The target is a DUF3601 domain-containing protein from Oceanicoccus.

Target sequence: MTMDKIEIRVALSVFDKVMTNGERQGEAFFLDGVYAMPSFDGYTVTLSDDKVNLSIQFHNRFNVEYDTKKSLNEFMLKLDRIEQAY

The site combines a helical face of mixed nonpolar and charged residues with neighboring strands and loops rich in aromatics. The binder is a helical minibinder of 78 residues.

Starting binder: SEELTPEERKRQEEVLKELKKDLEELLEKFKSGKIDLKELLREFVKIQIKFLDKIADGMGEEVEKIVREFIKKVREAQ

Predicted starting complex, target first:
């Protein structure tokens, strides 16, 4: 799967919004069905739900793990809703 | 395949210098205790967003080097 810079920008913006507006749950923050995992393990930002894990590195590298395209599309809709609502 | 003009090369060098400066300032805030690890991470993400459109395709190796050095220094300061 390929993400463009607009999608990466939205994901990074959503990460900050989940960190800011979300409820802390252990090491993660949770907002509107999306977890943000604050990890400083070498420049990685991680967003997830129960089916999708999105990791973005600082310089345009990313990894997306998902079971089905439907799960991925639903996850991306959650990101868009958070980006617009907060 | 395509070579950078002198103006493009200078612009890219200025972007790398700006990135280094922003990360060094952030590191100093963390080392001095003005911000904690959570705020450092939030500020780092803001820097990432700022530079997303400024980093050209051929700059990835230099950017990675700068950022990995920053991460190492953060770990050493913990």
């Amino acid at each position: 799967m390929t993400m463009d810079k607009i999608e990466i920008r939205v994901a990074l913006s959503v990460f900050d919004k989940v960190m800011t507006n979300g409820e802390r749950q252990g090491e993660a923050f949770f907002l509107d069905g999306v977890y943000a995992m604050p990890s400083f393990d070498g420049y990685t930002v991680t967003l997830s739900d129960d089916k999708v894990n999105l990791s973005i590195q600082f310089h345009n590298r990313f990894n997306v793990e998902y079971d089905t395209k439907k799960s991925l599309n639903e996850f991306m809709l959650k990101l868009d809703r958070i980006e617009q609502a907060y | 395949s395509e070579e950078l003009t002198p103006e493009e090369r200078k612009r890219q060098e200025e972007v790398l210098k700006e990135l280094k400066k922003d990360l060094e300032e952030l590191l100093e805030k963390f080392k001095s205790g003005k911000i904690d690890l959570k705020e450092l991470l939030r500020e780092f993400v803001k820097i990432q967003i700022k530079f997303l459109d400024k980093i050209a395709d051929g700059m990835g190796e230099e950017v990675e080097k700068i950022v990995r050095e920053f991460i190492k220094k953060v770990r050493e300061a913990q």

Each step makes one or more swaps in the parent, meaning the best design so far. All structures, and all calls on whether a swap helps, hurts or leaves binding alone, are computed rather than measured.

## Step 1: K38F/R42L/V74I

On binder helix 2, Lys38 rests on target Met19 and Phe29, while Arg42 salt-bridges to Asp16 and hydrogen-bonds to Thr20. Val74, on helix 3, touches target Phe40. The set is predicted to be neutral, so the parent stays. Phe38 keeps the same partners, Leu42 trades polar bonds for packing on Met19, and Ile74 loses Phe40. Gains and losses may cancel.

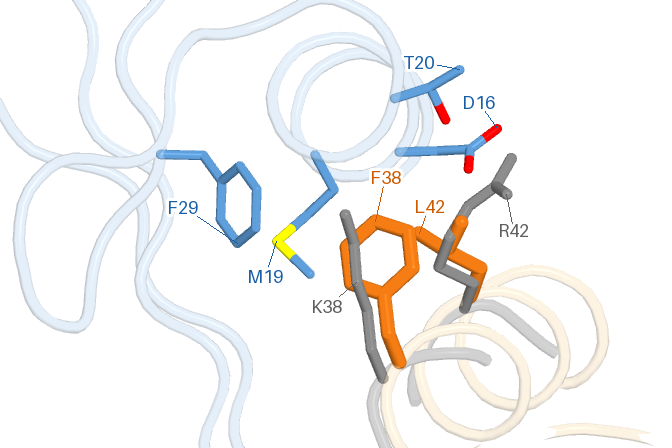
R42L and K38F near target Asp16, Met19, Thr20 and Phe29, with old side chains gray, new ones orange and target residues blue. The close-ups each come from a single predicted structure, whose polar contacts are dashed; the text goes by what most predictions agree on, which may be fewer bonds.

## Step 2: E43Q

Binder Glu43, on helix 2, has no lasting contact with the target. Predicted affinity is essentially unchanged, and the swap is dropped. Gln43 finds no partner either, so this charge probably matters little.

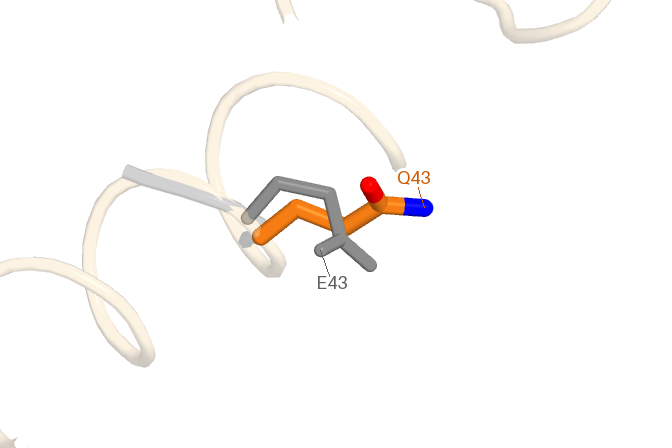
E43Q, with no target residue near enough to draw.

## Step 3: L40V

Binder Leu40, on helix 2, leans against target Phe40. The variant performs like the parent in silico and is not kept. Valine still reaches the ring, so the smaller side chain apparently suffices.

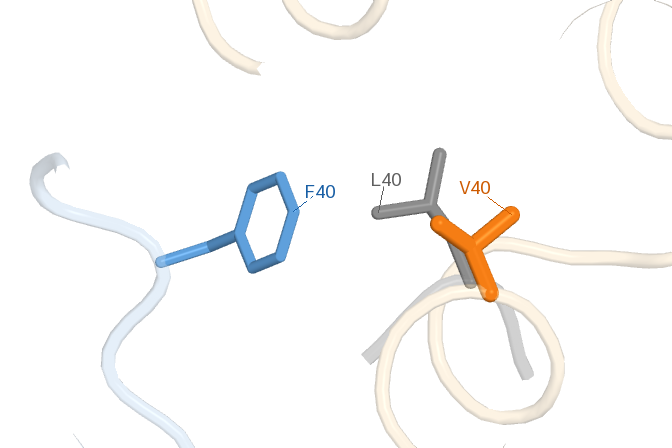
L40V beside target Phe40.

## Step 4: R42M

This swap alone removes binder Arg42's bonds to target Asp16 and Thr20. It is predicted to be neutral, and arginine stays. Met42 lies against target Met19 and Thr20, suggesting that nonpolar packing can stand in for those bonds.

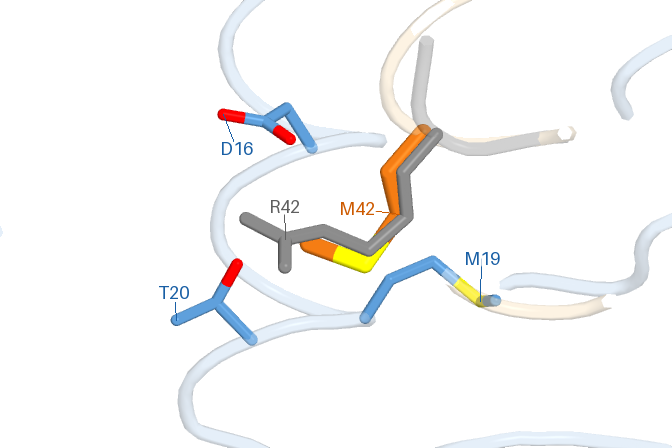
R42M with target Asp16, Met19 and Thr20.

## Step 5: I47M

Binder Ile47, on helix 2, packs against target Phe58. Predicted affinity increases, and I47M is carried forward. Met47 only grazes Phe58, but binder Phe51 now meets that ring. The flexible, unbranched methionine may let its neighbors settle better.

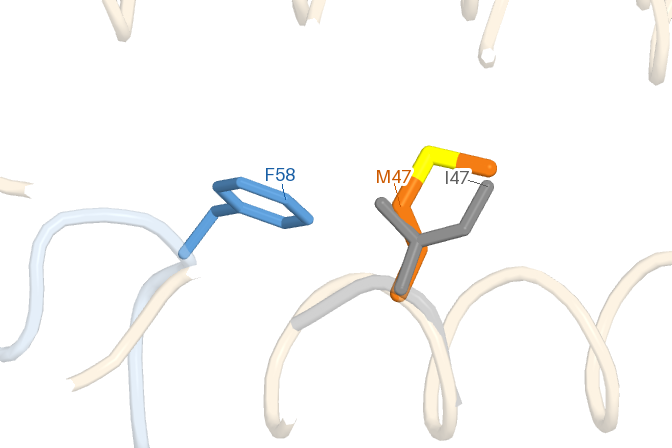
I47M next to target Phe58.

## Step 6: E64Y

Binder Glu64, on helix 3, touches target Tyr43 and His59. The swap is expected to hurt and is discarded. Tyr64 merely brushes target Arg61, and hydrogen bonds from binder Gln48 and Leu52 to target Gln57 and Asn60 disappear. The bulky ring may disturb the fit along this loop.

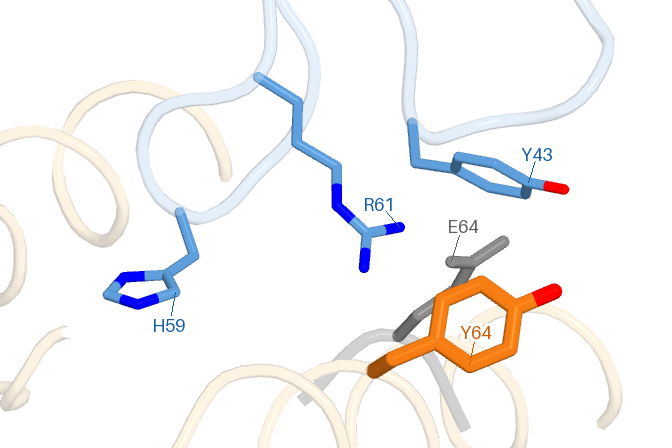
E64Y among target Tyr43, His59 and Arg61.

## Step 7: F44A/G60Y/R68I

Binder Phe44, on helix 2, contacts target Phe58. On helix 3, Gly60 skims target His59 and Arg68 lies against Tyr43. The variant underperforms in silico, so the parent stands. Tyr60 gains a hydrogen bond to target Asn60, but Ala44 hardly reaches the target, Ile68 loses contact, and binder Phe51 and Ile55 leave Phe58. Thinner hydrophobic packing is a plausible cause, though no swap is isolated.

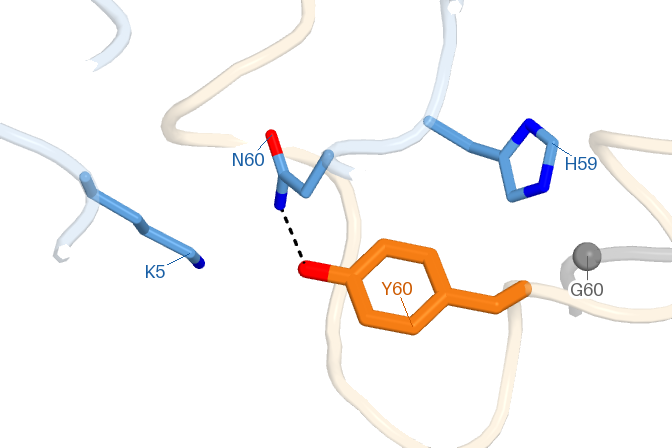
G60Y with target Lys5, His59 and Asn60.

## Step 8: K38L/R42N/L52E

Binder Lys38 touches target Phe29, and Arg42 engages Asp16, Met19 and Thr20. Leu52, late in helix 2, nestles among target Lys5, Ile8, Arg9 and Asn60. Predicted affinity decreases sharply, and the set is dropped. No reliable binding arrangement emerges, so new contacts cannot be read. Partly burying a carboxylate at position 52 could be costly, but the other swaps may contribute.

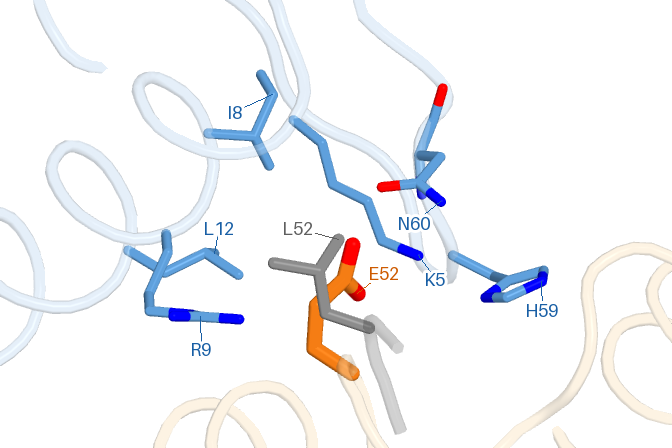
L52E with target Lys5, Ile8, Arg9, Leu12, His59 and Asn60.

## Step 9: L41Y/D53Q/G60Y

On binder helix 2, Leu41 contacts target Met19 and Pro38, and Asp53 pairs with Arg9. Binder Gly60 just reaches target His59. The combination is predicted to be deleterious and is not kept. Tyr41 spreads over target Pro38, Ser39 and Phe40, bonding to the Phe40 backbone, and Tyr60 meets His59. However, Gln53 gives up the salt bridge and packing on target Phe58 thins, which may outweigh those gains.

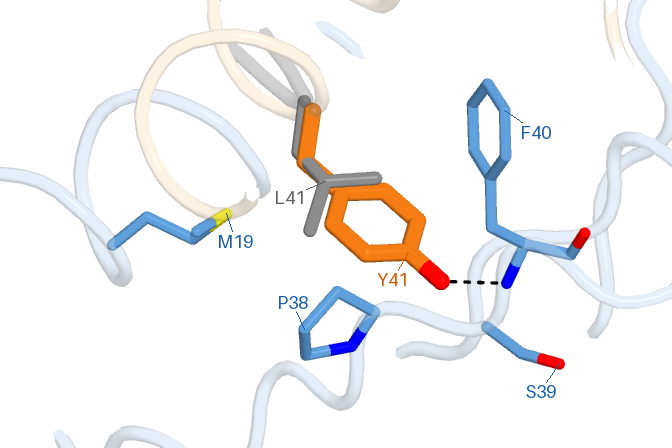
L41Y beside target Met19, Pro38, Ser39 and Phe40.

## Step 10: L19F/D53K/F70E

Binder Leu19, on helix 1, touches target Phe58, and Asp53 pairs with target Arg9. Phe70, on helix 3, has no stable target contact in this parent. These swaps are expected to hurt badly and are discarded. The binder can no longer be placed with confidence. Lys53 may repel Arg9, while Glu70 or the larger Phe19 may upset the binder's own core.

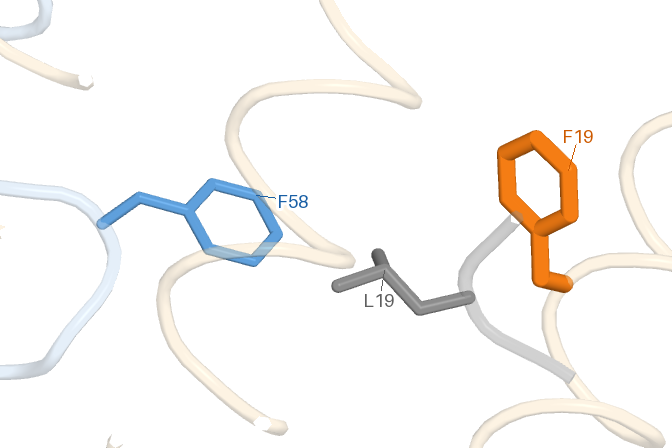
L19F near target Phe58, with the variant laid onto the parent's pose.

## Step 11: Q48I

Binder Gln48, on helix 2, sits against target Leu12 and Phe58 and hydrogen-bonds to the Gln57 backbone. The variant underperforms by a wide margin in silico, so the parent stays. Ile48 retains only Leu12, and the binder shifts, with its Val45 meeting Phe58 as Leu19 and Phe51 leave. A polar link to the target backbone probably helps hold the helix in register.

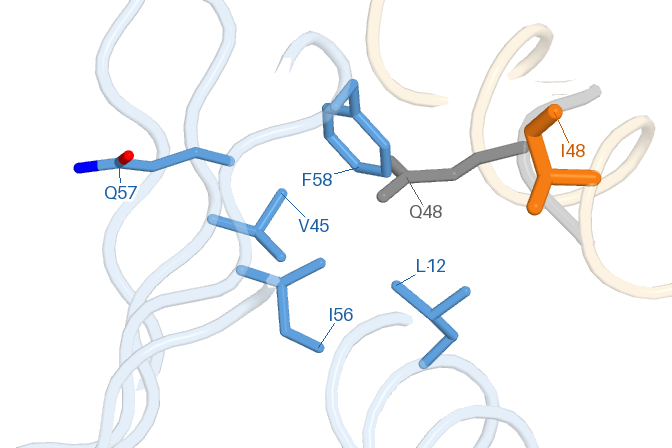
Q48I among target Leu12, Val45, Ile56, Gln57 and Phe58.

## Step 12: L41Y/F44L/Q48D

Along binder helix 2, Leu41 touches target Met19 and Pro38, Phe44 touches Phe58, and Gln48 contacts Leu12, Gln57 and Phe58. The trio is predicted to be beneficial and enters the parent.

Tyr41 now packs against target Phe15, Pro38, Ser39, Phe40 and Tyr43, hydrogen-bonding to the Ser39 and Thr44 backbone. Leu44 rests on target Tyr43, and Asp48 bonds to Tyr43 and the His59 backbone. All the new side chains converge on Tyr43, so they may cooperate, which could explain the contrast with the set containing L41Y in step 9.

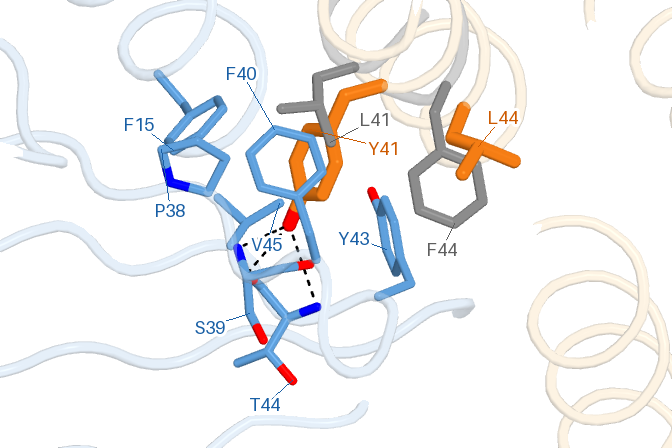
L41Y and F44L with target Phe15, Pro38, Ser39, Phe40, Tyr43 and Thr44.

## Step 13: F51N/L52R/R75E

Binder Phe51 grazes target His59, and Leu52 sits among Lys5, Ile8, Arg9 and Asn60. Arg75, on helix 3, salt-bridges to target Asp41. Predicted affinity decreases steeply, and none of the swaps is kept. Asn51 has no steady partner, Arg52 keeps only Ile8 while bonding to the Gln57 backbone, and Glu75 faces the like charge of Asp41. Lost packing and repulsion probably both contribute.

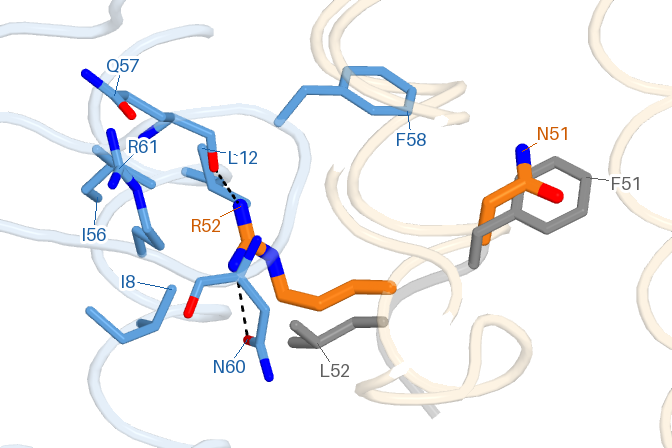
L52R and F51N near target Ile8, Leu12, Gln57, Phe58 and Asn60.

## Step 14: D48E

Binder Asp48 hydrogen-bonds to target Tyr43 and the His59 backbone. Lengthening it is expected to hurt, so aspartate stays. Glu48 keeps the bond to Tyr43 but loses the one to the backbone. With charge unchanged, geometry is the likely issue: both Gln48 and Asp48 bond to the target backbone in their respective parents, whereas Glu48 and Ile48 do not.

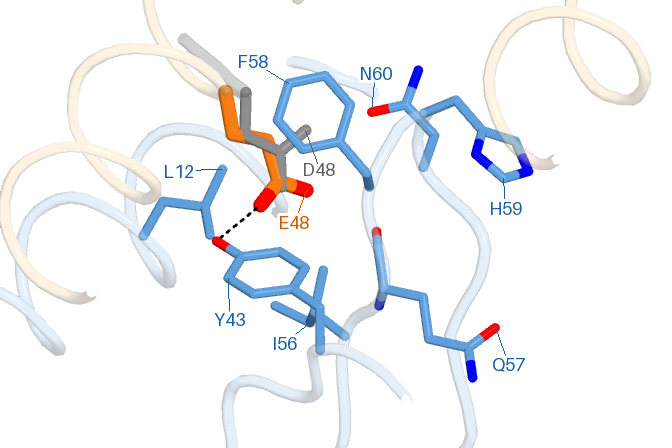
D48E with target Leu12, Tyr43, Phe58 and His59.

## Step 15: Y41A

Binder Tyr41 lies against target Phe15 and the stretch from Pro38 to Thr44. Trimming it is predicted to be deleterious, and tyrosine is retained. Ala41 touches only Pro38 and makes none of the backbone hydrogen bonds. This single swap suggests that the tyrosine contributes, without separating its ring from its hydroxyl.

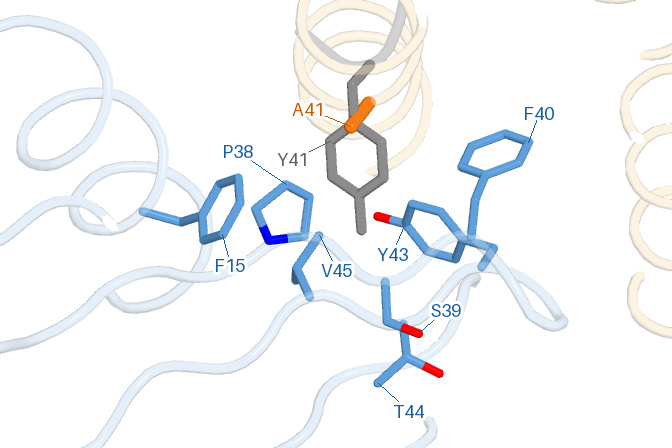
Y41A beside target Phe15, Pro38, Ser39, Phe40, Tyr43 and Thr44.

## Step 16: E64R

In this parent, binder Glu64 forms a salt bridge with target Arg61. The variant strongly outperforms it in silico and becomes the parent. Arg64 hydrogen-bonds to the backbone of target Phe58 and His59 and packs along Phe58 and Arg61. Binder Glu61 takes over the salt bridge, and binder Asp57 bonds to His59. The backbone bonds seem to outweigh repulsion between the arginines, which Glu61 may soften.

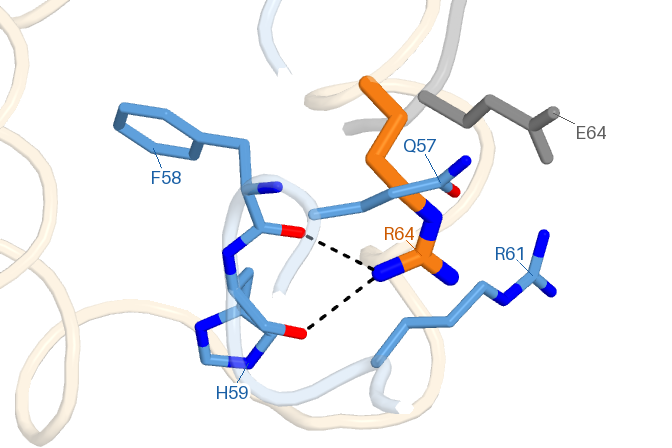
E64R with target Gln57, Phe58, His59 and Arg61.

## Step 17: R64I

Binder Arg64 bonds to the backbone of target Phe58 and His59, close to the like charge of Arg61. The swap is predicted to be highly deleterious, so arginine remains. Ile64 touches only Arg61, and binder Ile55 and Asp57 lose their bonds to His59. Asp57 also parts from target Lys5. Arg64 thus appears to support a wider polar network.

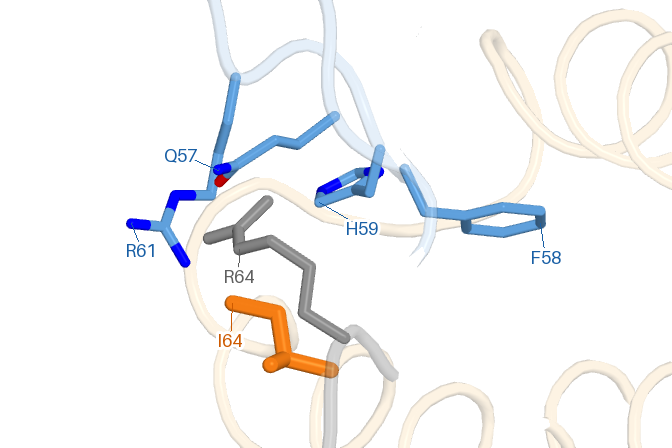
R64I with target Gln57, Phe58, His59 and Arg61.

## Step 18: L44N

Binder Leu44 rests on target Tyr43. Predicted affinity decreases greatly, and leucine stays. The model gives no dependable placement from which to read contacts. Asparagine is similar in size but polar and less suited to helices, so lost hydrophobic cover or a less stable helix may be responsible.

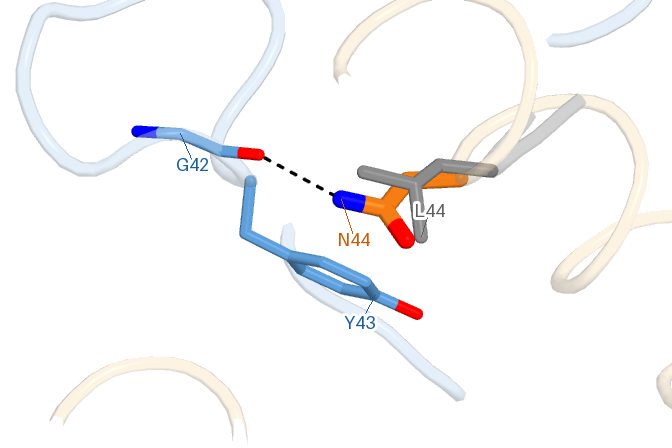
L44N near target Gly42 and Tyr43.

## The resulting design

The best design comes from step 16 and carries L41Y/F44L/I47M/Q48D/E64R. It far outperforms the start in silico, and its interface is confidently predicted.

Final binder: SEELTPEERKRQEEVLKELKKDLEELLEKFKSGKIDLKELYRELVKMDIKFLDKIADGMGEEVRKIVREFIKKVREAQ

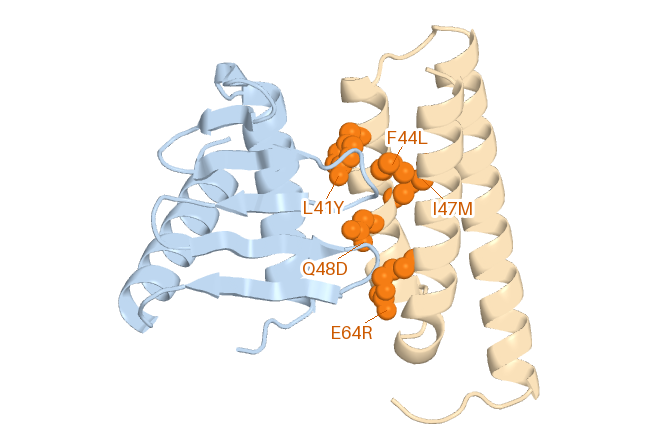
The whole final complex, with the target pale blue, the binder pale orange and side chains that differ from the start as orange spheres.

## What this target wants

The predictions favor a hydrophobic face on helix 2, combined with side chains that hydrogen-bond to the target's backbone. Single swaps support four binder positions: tyrosine at 41 to reach target Ser39 and Thr44, a sizable nonpolar residue such as leucine at 44 against Tyr43, aspartate at 48 to link Tyr43 and His59, and arginine at 64 for the Phe58 and His59 backbone. Methionine is also favored over isoleucine at 47, near target Phe58.

Binder Leu52 against target Ile8, and Asp53 opposite Arg9, look worth keeping, though that evidence comes only from combined swaps. Binder positions 38, 40, 42, 43 and 74 tolerate some change in the starting design. The predictions disfavor alanine at 41, asparagine at 44, isoleucine or glutamate at 48, tyrosine or isoleucine at 64 and, less certainly, a charge at 52 or like charges facing target Arg9 and Asp41.